Biochemist: A glycine, with no side chain to cover its backbone, sits near the end of a helix in our target, a Streptomyces protein containing an RNA polymerase sigma-70 region 4 domain. The binder is a 94-residue minibinder.

Target: MTETVTERQASMLLMRGRGCTHDEIGEAHGVTGSRVAQLLSTARKALGARDVTHALAILILADPRALEFLRREIEIPDQAREALRDLA

Starting design: MSVFERLARAAREAGSPEEAARRMAAIAREAIAESDDPESPEVRRLQGVIQNLGVLLNFLELAESESLSPELRERAQVNAEQLLEFLEEFAERQ

Structure prediction before any mutation:
């Protein structure tokens, strides 16, 4: 693992790992869903990963706090998404 | 026995984190394949379990990687074990 990812790339990978669609990630970061797909592919390649779960494992190995984000998505639905549904 | 009780049992009874992950993934995939509603909350939770098991298996692979320092290999092993404990607890609460 010779390259790191930017904070934006890491955030996008973690959002993808939490189940966010490319469109949802794009809204959070001010880009199109198509652009998110390109940026995620770039981040995956920078980490030397075969796929998203490999990329997430590498990312979490580098930053243990990131593991908590992944676990929260399974255990408790994303509270921000739930709050947005209630307002809609 | 619910699918989630089967998952928890597999986690408790497996002889290694790798065996646990592979058995749990098989159980979850079978349940998803048999489901009549691919968008149900149960299917979504099972898909999340499978994703976490994929991350877990990648930690185990990294734990054996000669390209990582011994410290990073040990951290990967610990992460796999912690994620397995989490998945067992999650399944028990369902």
């Amino acid at each position: 693992m010779t390259e790191t990812v930017t904070e934006r790339q890491a955030s996008m990978l973690l959002m993808r790992g939490r189940g966010c669609t490319h469109d949802e990630i794009g809204e959070a970061h001010g880009v199109t869903g198509s652009r998110v797909a390109q940026l995620l592919s770039t981040a995956r390649k920078a980490l030397g990963a075969r796929d998203v779960t490999h990329a997430l494992a590498i990312l979490i190995l580098a930053d243990p706090r990131a593991l908590e984000f992944l676990r929260r998505e399974i255990e408790i639905p994303d509270q921000a998404r739930e709050a947005l549904r209630d307002l809609a | 026995m619910s699918v989630f009780e089967r998952l928890a049992r597999a986690a408790r009874e497996a002889g290694s984190p790798e065996e646990a992950a592979r058995r749990m993934a098989a159980i979850a995939r079978e349940a998803i394949a048999e489901s009549d509603d691919p968008e149900s909350p149960e299917v979504r939770r099972l898909q999340g379990v499978i994703q976490n098991l994929g991350v877990l298996l990648n930690f185990l692979e990294l734990a054996e990687s000669e390209s990582l320092s011994p410290e990073l290999r040990e951290r990967a092993q610990v992460n796999a074990e912690q994620l397995l404990e989490f998945l067992e607890e999650f399944a028990e609460r369902q």

How should I read the results?

Structural biologist: Every structure and binding effect here is a model's prediction, not an experimental finding. Each variant is built on the running best and compared with it.

Biochemist: What does Q51N do in the binder's third helix?

Structural biologist: Gln51 rests against that glycine, the target's Gly17. Predicted affinity is essentially unchanged, so the starting design stays. The shorter asparagine keeps the contact and hydrogen-bonds to the Gly17 backbone, perhaps gaining no more than it pays to shed water.

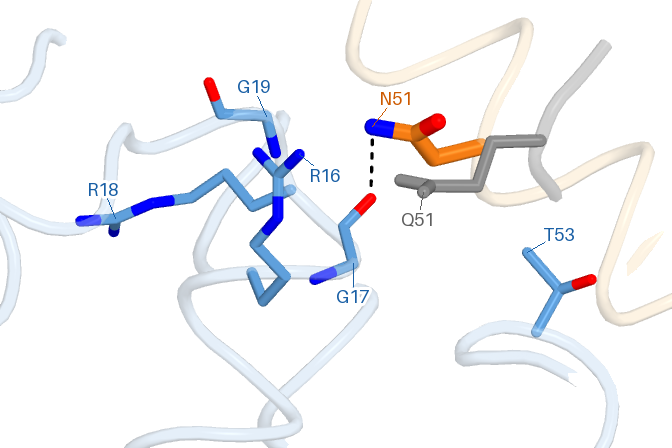
Q51N near target Gly17, with the old side chain gray, the new one orange and target residues blue. In every panel, a dashed line is a polar contact in that particular model; a bond that most other predictions lack is treated as absent in the text.

Biochemist: And A76M, in the fourth helix?

Structural biologist: Ala76 only grazes the target's Leu61. The predicted effect is strongly negative. No reliable bound arrangement emerges, so I can only suspect that methionine needs more room than this spot offers.

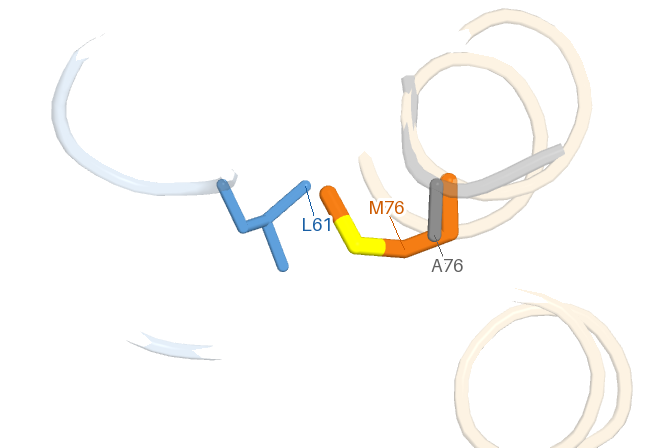
A76M near target Leu61, overlaid on the earlier design's pose.

Biochemist: What about V55Y, in the third helix?

Structural biologist: Val55 nestles among the target's Thr53, Leu56, Ala57 and Leu70. The variant is expected to be a much weaker binder. Its placement is uncertain, but a largely nonpolar hollow that fits valine probably cannot take a tyrosine ring.

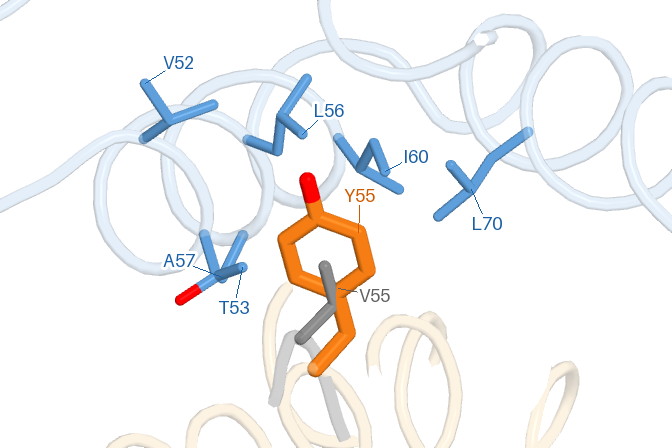
V55Y overlaid on the earlier pose, among target Thr53, Leu56, Ala57 and Leu70.

Biochemist: How does Q51N+V55R fare?

Structural biologist: These positions touch the target's Gly17 and that same hollow, respectively. Predicted affinity decreases sharply, and the complex cannot be modelled with confidence. Since Q51N alone is neutral, the likely cause is arginine, long and charged where a compact hydrocarbon fits.

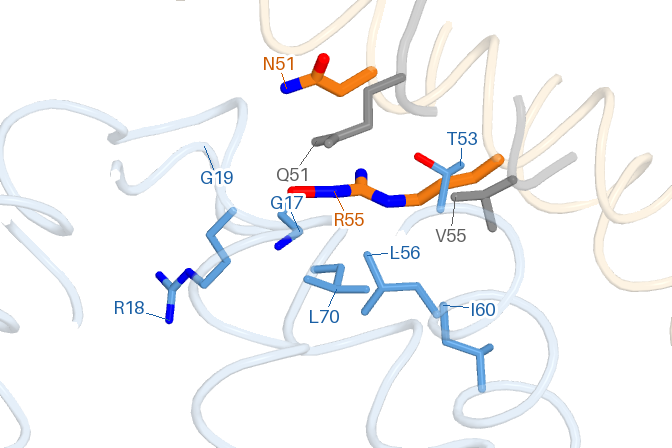
Q51N+V55R, with target Gly17, Thr53, Leu56 and Leu70.

Biochemist: What happens with Q82V, in the fourth helix?

Structural biologist: Gln82 brushes the target's Leu67 and Arg71. The predicted effect is neutral, and glutamine stays. Valine settles against Leu67 and binder Glu89 gains a salt bridge to Arg71. However, binder Arg93 approaches that same positive charge, and binder Phe86 leaves target Ile74 and Glu75, so gains and losses may cancel.

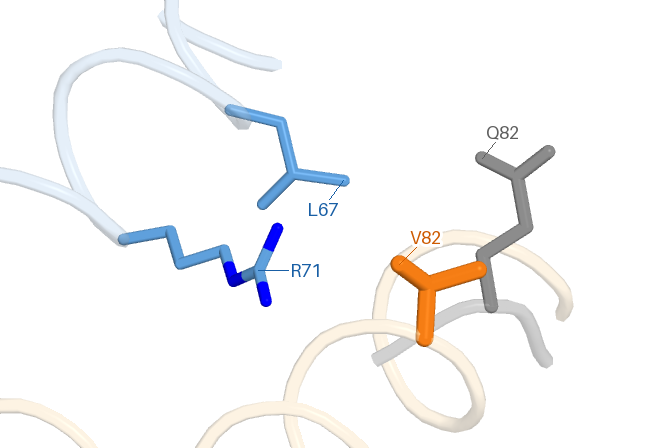
Q82V beside target Leu67 and Arg71.

Biochemist: And Q82W?

Structural biologist: This replaces the same lightly engaged glutamine, and predicted affinity decreases. Tryptophan lies against the target's Leu67 just as valine does, so that contact doesn't explain the difference. The larger ring may be awkward to accommodate.

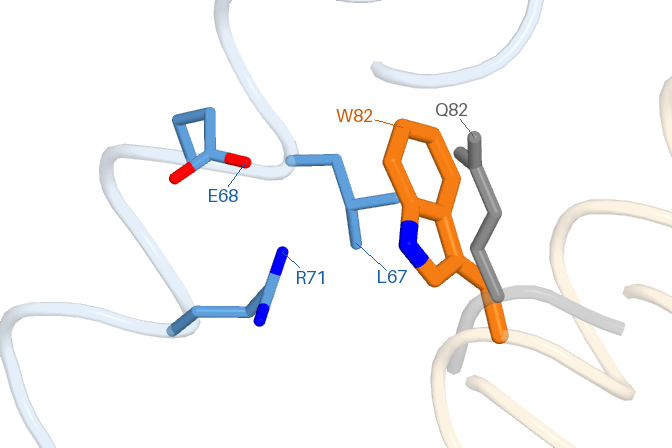
Q82W near target Leu67, Glu68 and Arg71.

Biochemist: What does Q51M give?

Structural biologist: The glutamine it replaces leans on the target's Gly17. The predicted effect is positive, making this the running best. Methionine keeps Gly17 and reaches target Thr53, while binder Arg44 gains a hydrogen bond to the backbone of target Gly19. A flexible, nonpolar chain plausibly covers this surface better than either amide.

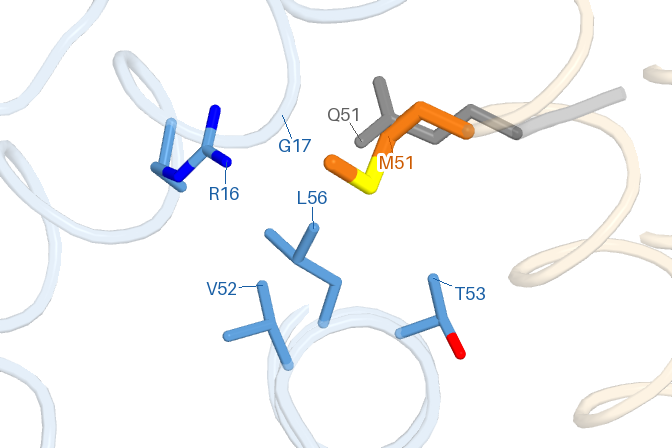
Q51M with target Arg16, Gly17 and Thr53.

Biochemist: How about N58S, in the third helix?

Structural biologist: Asn58 hydrogen-bonds to the target's Arg50 and Thr53 and sits against His54. A much weaker binder is expected. Serine makes only glancing contact with those residues and Ala57, apparently too short to reproduce the amide's bonds.

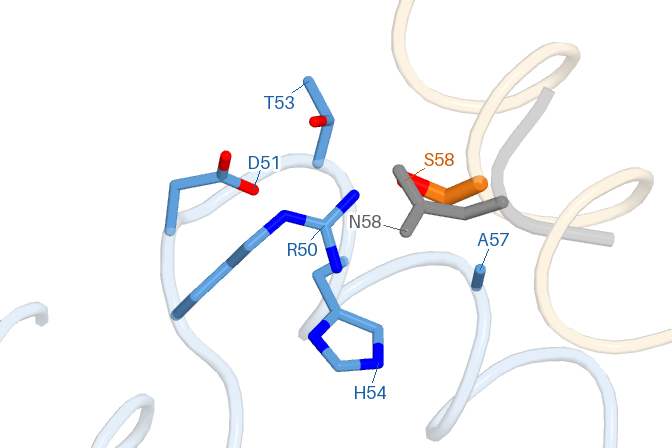
N58S facing target Arg50, Thr53, His54 and Ala57.

Biochemist: What comes of E61R+L83F?

Structural biologist: Binder Glu61 forms a salt bridge with the target's Arg50, while Leu83, in the fourth helix, now just skims target Leu67 and Arg71. The predicted effect is strongly negative, with no trustworthy model of the complex. Charge reversal could repel Arg50 and phenylalanine could crowd its neighbours, but I cannot separate the two.

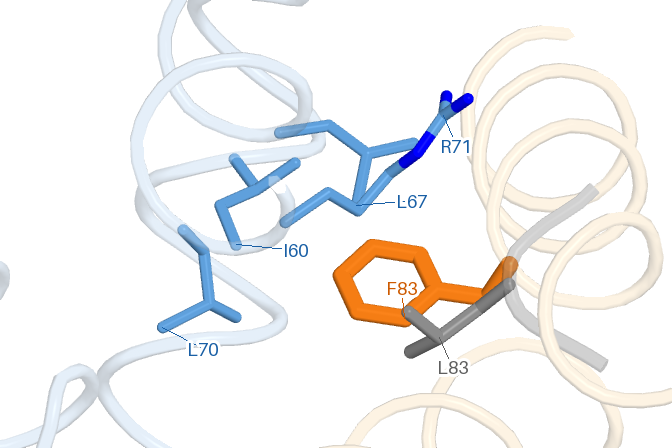
L83F overlaid on the earlier pose, near target Leu67 and Arg71.

Biochemist: And F90L, toward the end of the fourth helix?

Structural biologist: Phe90 lies on the target's Ile74 and Glu75. Predicted affinity holds about level, so the running best stands. Leucine retains only Ile74, and binder Arg44 loses its bond to target Gly19. Covering Ile74 seems not to require an aromatic ring.

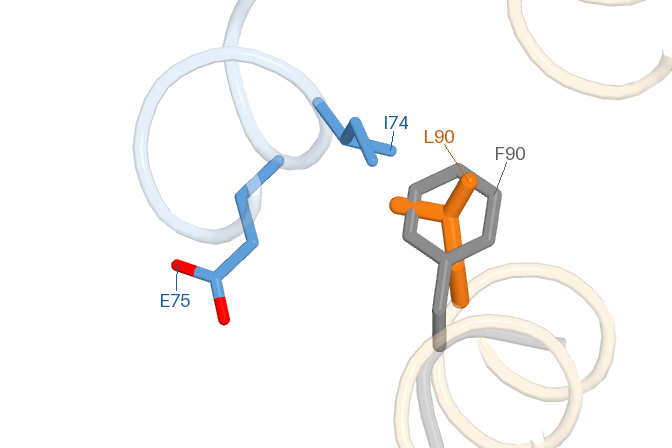
F90L beside target Ile74 and Glu75.

Biochemist: What does F59Y do in the third helix?

Structural biologist: Phe59 presses on the target's Ala57 and Ile60. Predicted affinity decreases steeply, and the binder has no dependable placement. Tyrosine adds just a hydroxyl, which may clash or be buried without a partner on this nonpolar surface.

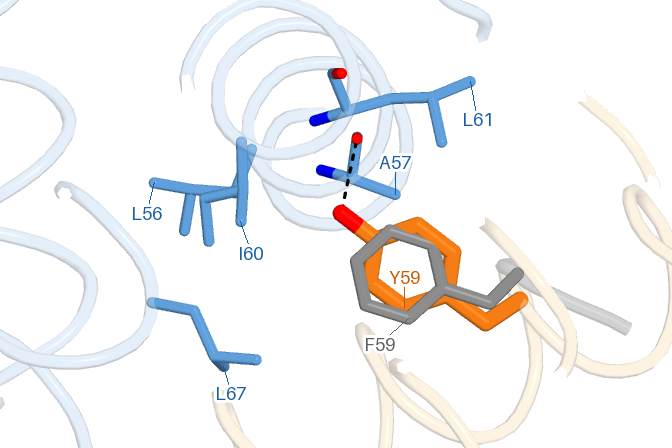
F59Y near target Ala57, Ile60 and Leu61.

Biochemist: What about N79R, in the fourth helix?

Structural biologist: Asn79 is tucked against the target's Leu67. This variant is expected to be a far weaker binder. Its bound geometry is unclear, though a long, charged side chain would plausibly suit these hydrophobic surroundings poorly.

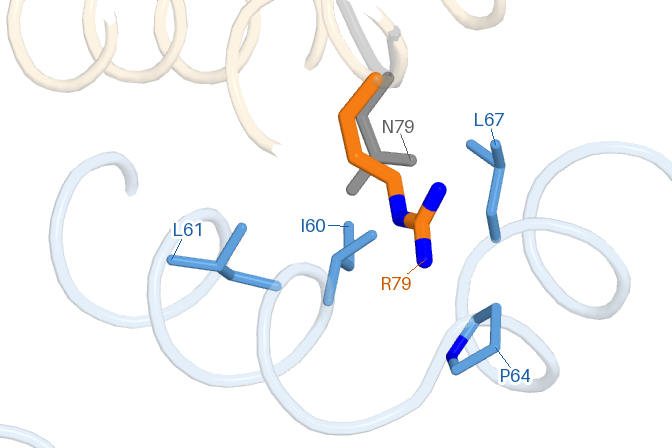
N79R among target Ile60, Leu61, Pro64 and Leu67.

Biochemist: And N52R, in the third helix?

Structural biologist: Asn52 contacts the target's Leu70 and Ile74. Predicted affinity increases, and the replacement joins Met51 in the running best. Arginine keeps both contacts and hydrogen-bonds to the backbones of target Gly17 and Leu70. Its reach and multiple donors probably let it link these separate stretches, outweighing a lost salt bridge between binder Arg93 and target Glu75.

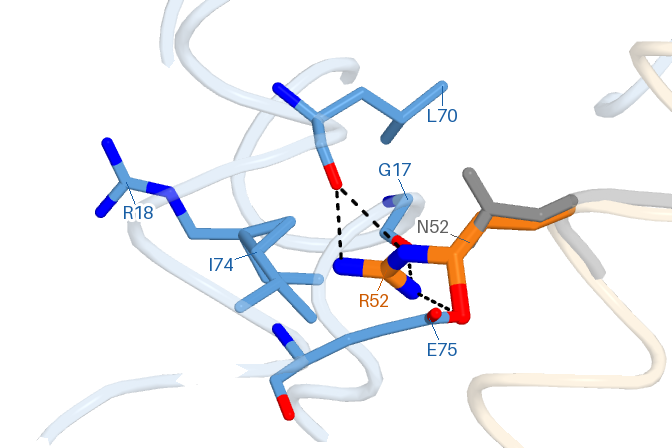
N52R with target Gly17, Leu70 and Ile74.

Biochemist: How does L62M+L72Q turn out?

Structural biologist: Leu62, in the third helix, touches the target's Ala57, and Leu72, in the fourth, touches its Leu61. The pair is expected to make a stronger binder, and both are carried forward. Met62 extends to target Ile58 while keeping Ala57. Gln72 hardly meets Leu61, and binder Arg75 loses packing against target Leu61 and Pro64. Methionine's wider nonpolar coverage could help, but neither replacement is tested alone.

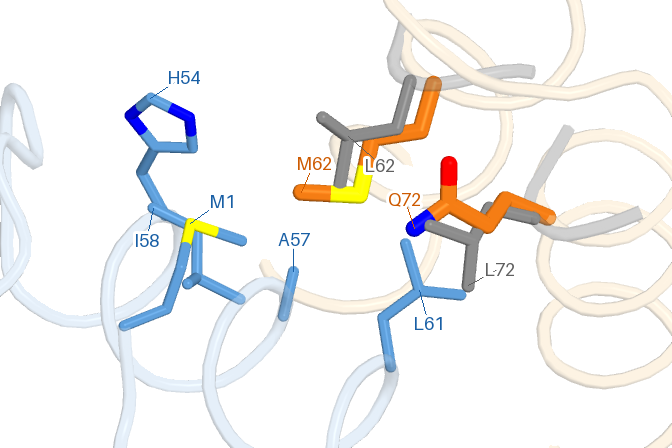
L62M+L72Q near target Ala57, Ile58 and Leu61.

Biochemist: What about N58S+F59L?

Structural biologist: Asn58 bonds to the target's Arg50 and Thr53 beside His54, and Phe59 covers its Ala57 and Ile60. The predicted effect is negative. Serine bonds to Arg50 only, leucine keeps the ring's partners, and binder Asn79 picks up target Ile60. Given the earlier N58S result, I suspect serine, though leucine's own effect is unknown.

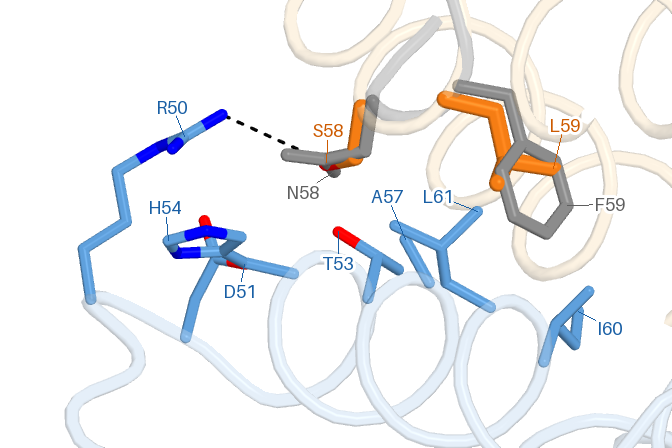
N58S+F59L facing target Arg50, Thr53, Ala57 and Ile60.

Biochemist: And N79E?

Structural biologist: Asn79 still adjoins the target's Leu67. Predicted affinity decreases greatly. Glutamate keeps that contact, and binder Phe59, Met62 and Arg75 gain packing on target Leu61, but binder Arg52 loses the contacts it has by now made with target Arg18, including a backbone hydrogen bond. Together with N79R, this suggests that a longer, charged residue of either sign fits badly.

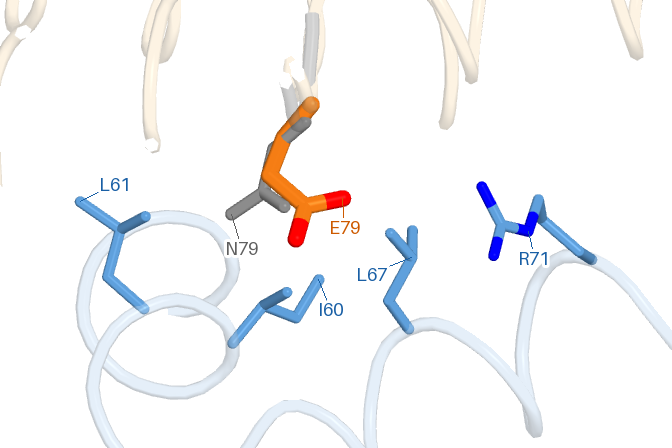
N79E near target Ile60, Leu61, Leu67 and Arg71.

Biochemist: What is the result of L68F+F86L?

Structural biologist: Leu68, in a binder loop, scarcely reaches the target's Leu61, while Phe86, in the fourth helix, spans its Arg71, Arg72 and Ile74. The expectation is a weaker binder. Phe68 gains a firmer contact with Leu61, but Leu86 gives up Arg72, and binder Val55 slips off target Leu70. Those losses may dominate, though either replacement could be responsible.

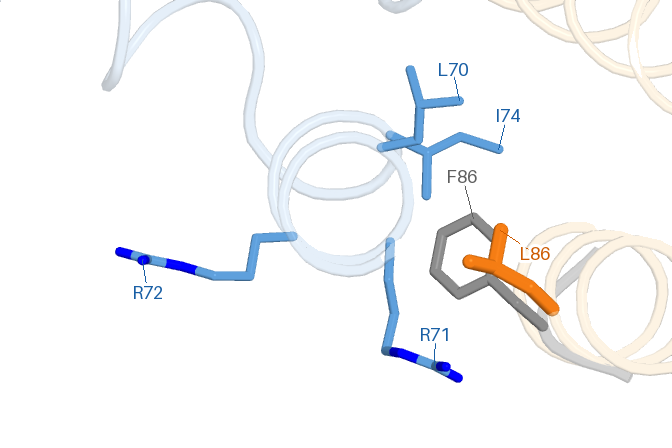
F86L beside target Arg71, Arg72 and Ile74.

Biochemist: And R44Y+R52N, both in the third helix?

Structural biologist: Arg44 bonds to the target's Gly19 backbone and pairs with Glu24. Arg52 bonds to the target backbone at Gly17, Arg18, Leu70 and Arg72, and lies against Ile74 and the like-charged Arg18. The predicted effect is strongly negative. Tyr44 lies on Arg18 and bonds to it through backbone, while Asn52 touches only Leu70. Binder Phe90 and Arg93 regain target Glu75, but other contacts shift or disappear. Undoing N52R probably costs something, and so may losing the Glu24 salt bridge.

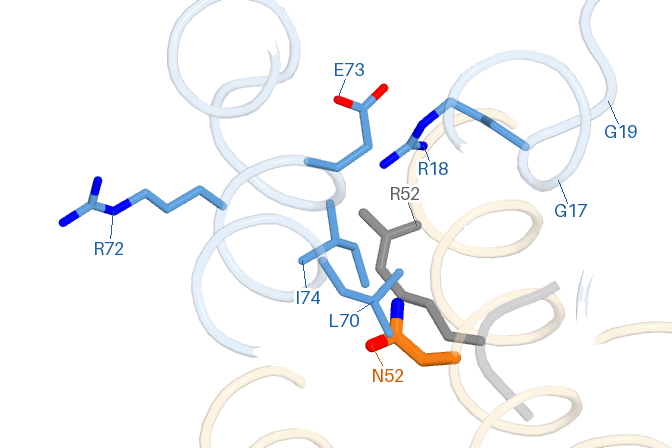
R52N with target Gly17, Arg18, Leu70, Arg72 and Ile74.

Biochemist: Which design comes out ahead overall?

Structural biologist: The one carrying Q51M+N52R+L62M+L72Q. It is expected to be a much stronger binder than the start, and its interface is modelled confidently.

Final design: MSVFERLARAAREAGSPEEAARRMAAIAREAIAESDDPESPEVRRLQGVIMRLGVLLNFLEMAESESLSPEQRERAQVNAEQLLEFLEEFAERQ

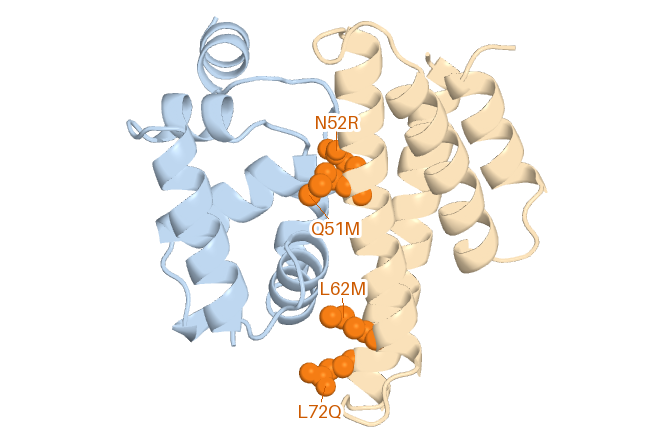
The final complex, target pale blue and binder pale orange, with side chains that differ from the start as orange spheres.

Biochemist: So what does this target want from a binder?

Structural biologist: The predictions favor a snug nonpolar centre on the third helix: compact Val55 in the hollow between target Thr53, Leu56, Ala57 and Leu70, Phe59 on Ala57 and Ile60, and Met51 over Arg16, Gly17 and Thr53. Met62 extends this surface, with its benefit seen only alongside Gln72.

Around that centre, they favor polar side chains with enough reach: Arg52 bonding to exposed target backbone and Asn58 to target Arg50 and Thr53. Binder Glu61 and Arg44 supply charges complementary to target Arg50 and Glu24, though neither is tested alone. On the fourth helix, they favor small, neutral Asn79 beside target Leu67 and hydrophobic cover for Ile74 from Phe86 and Phe90, with leucine tolerated at 90.

They disfavor large side chains at binder positions 55, 76 and 82, tyrosine at 59, serine at 58, and long, charged residues at 55 or 79. A new contact is not enough by itself, since several variants gain one without any increase in predicted affinity.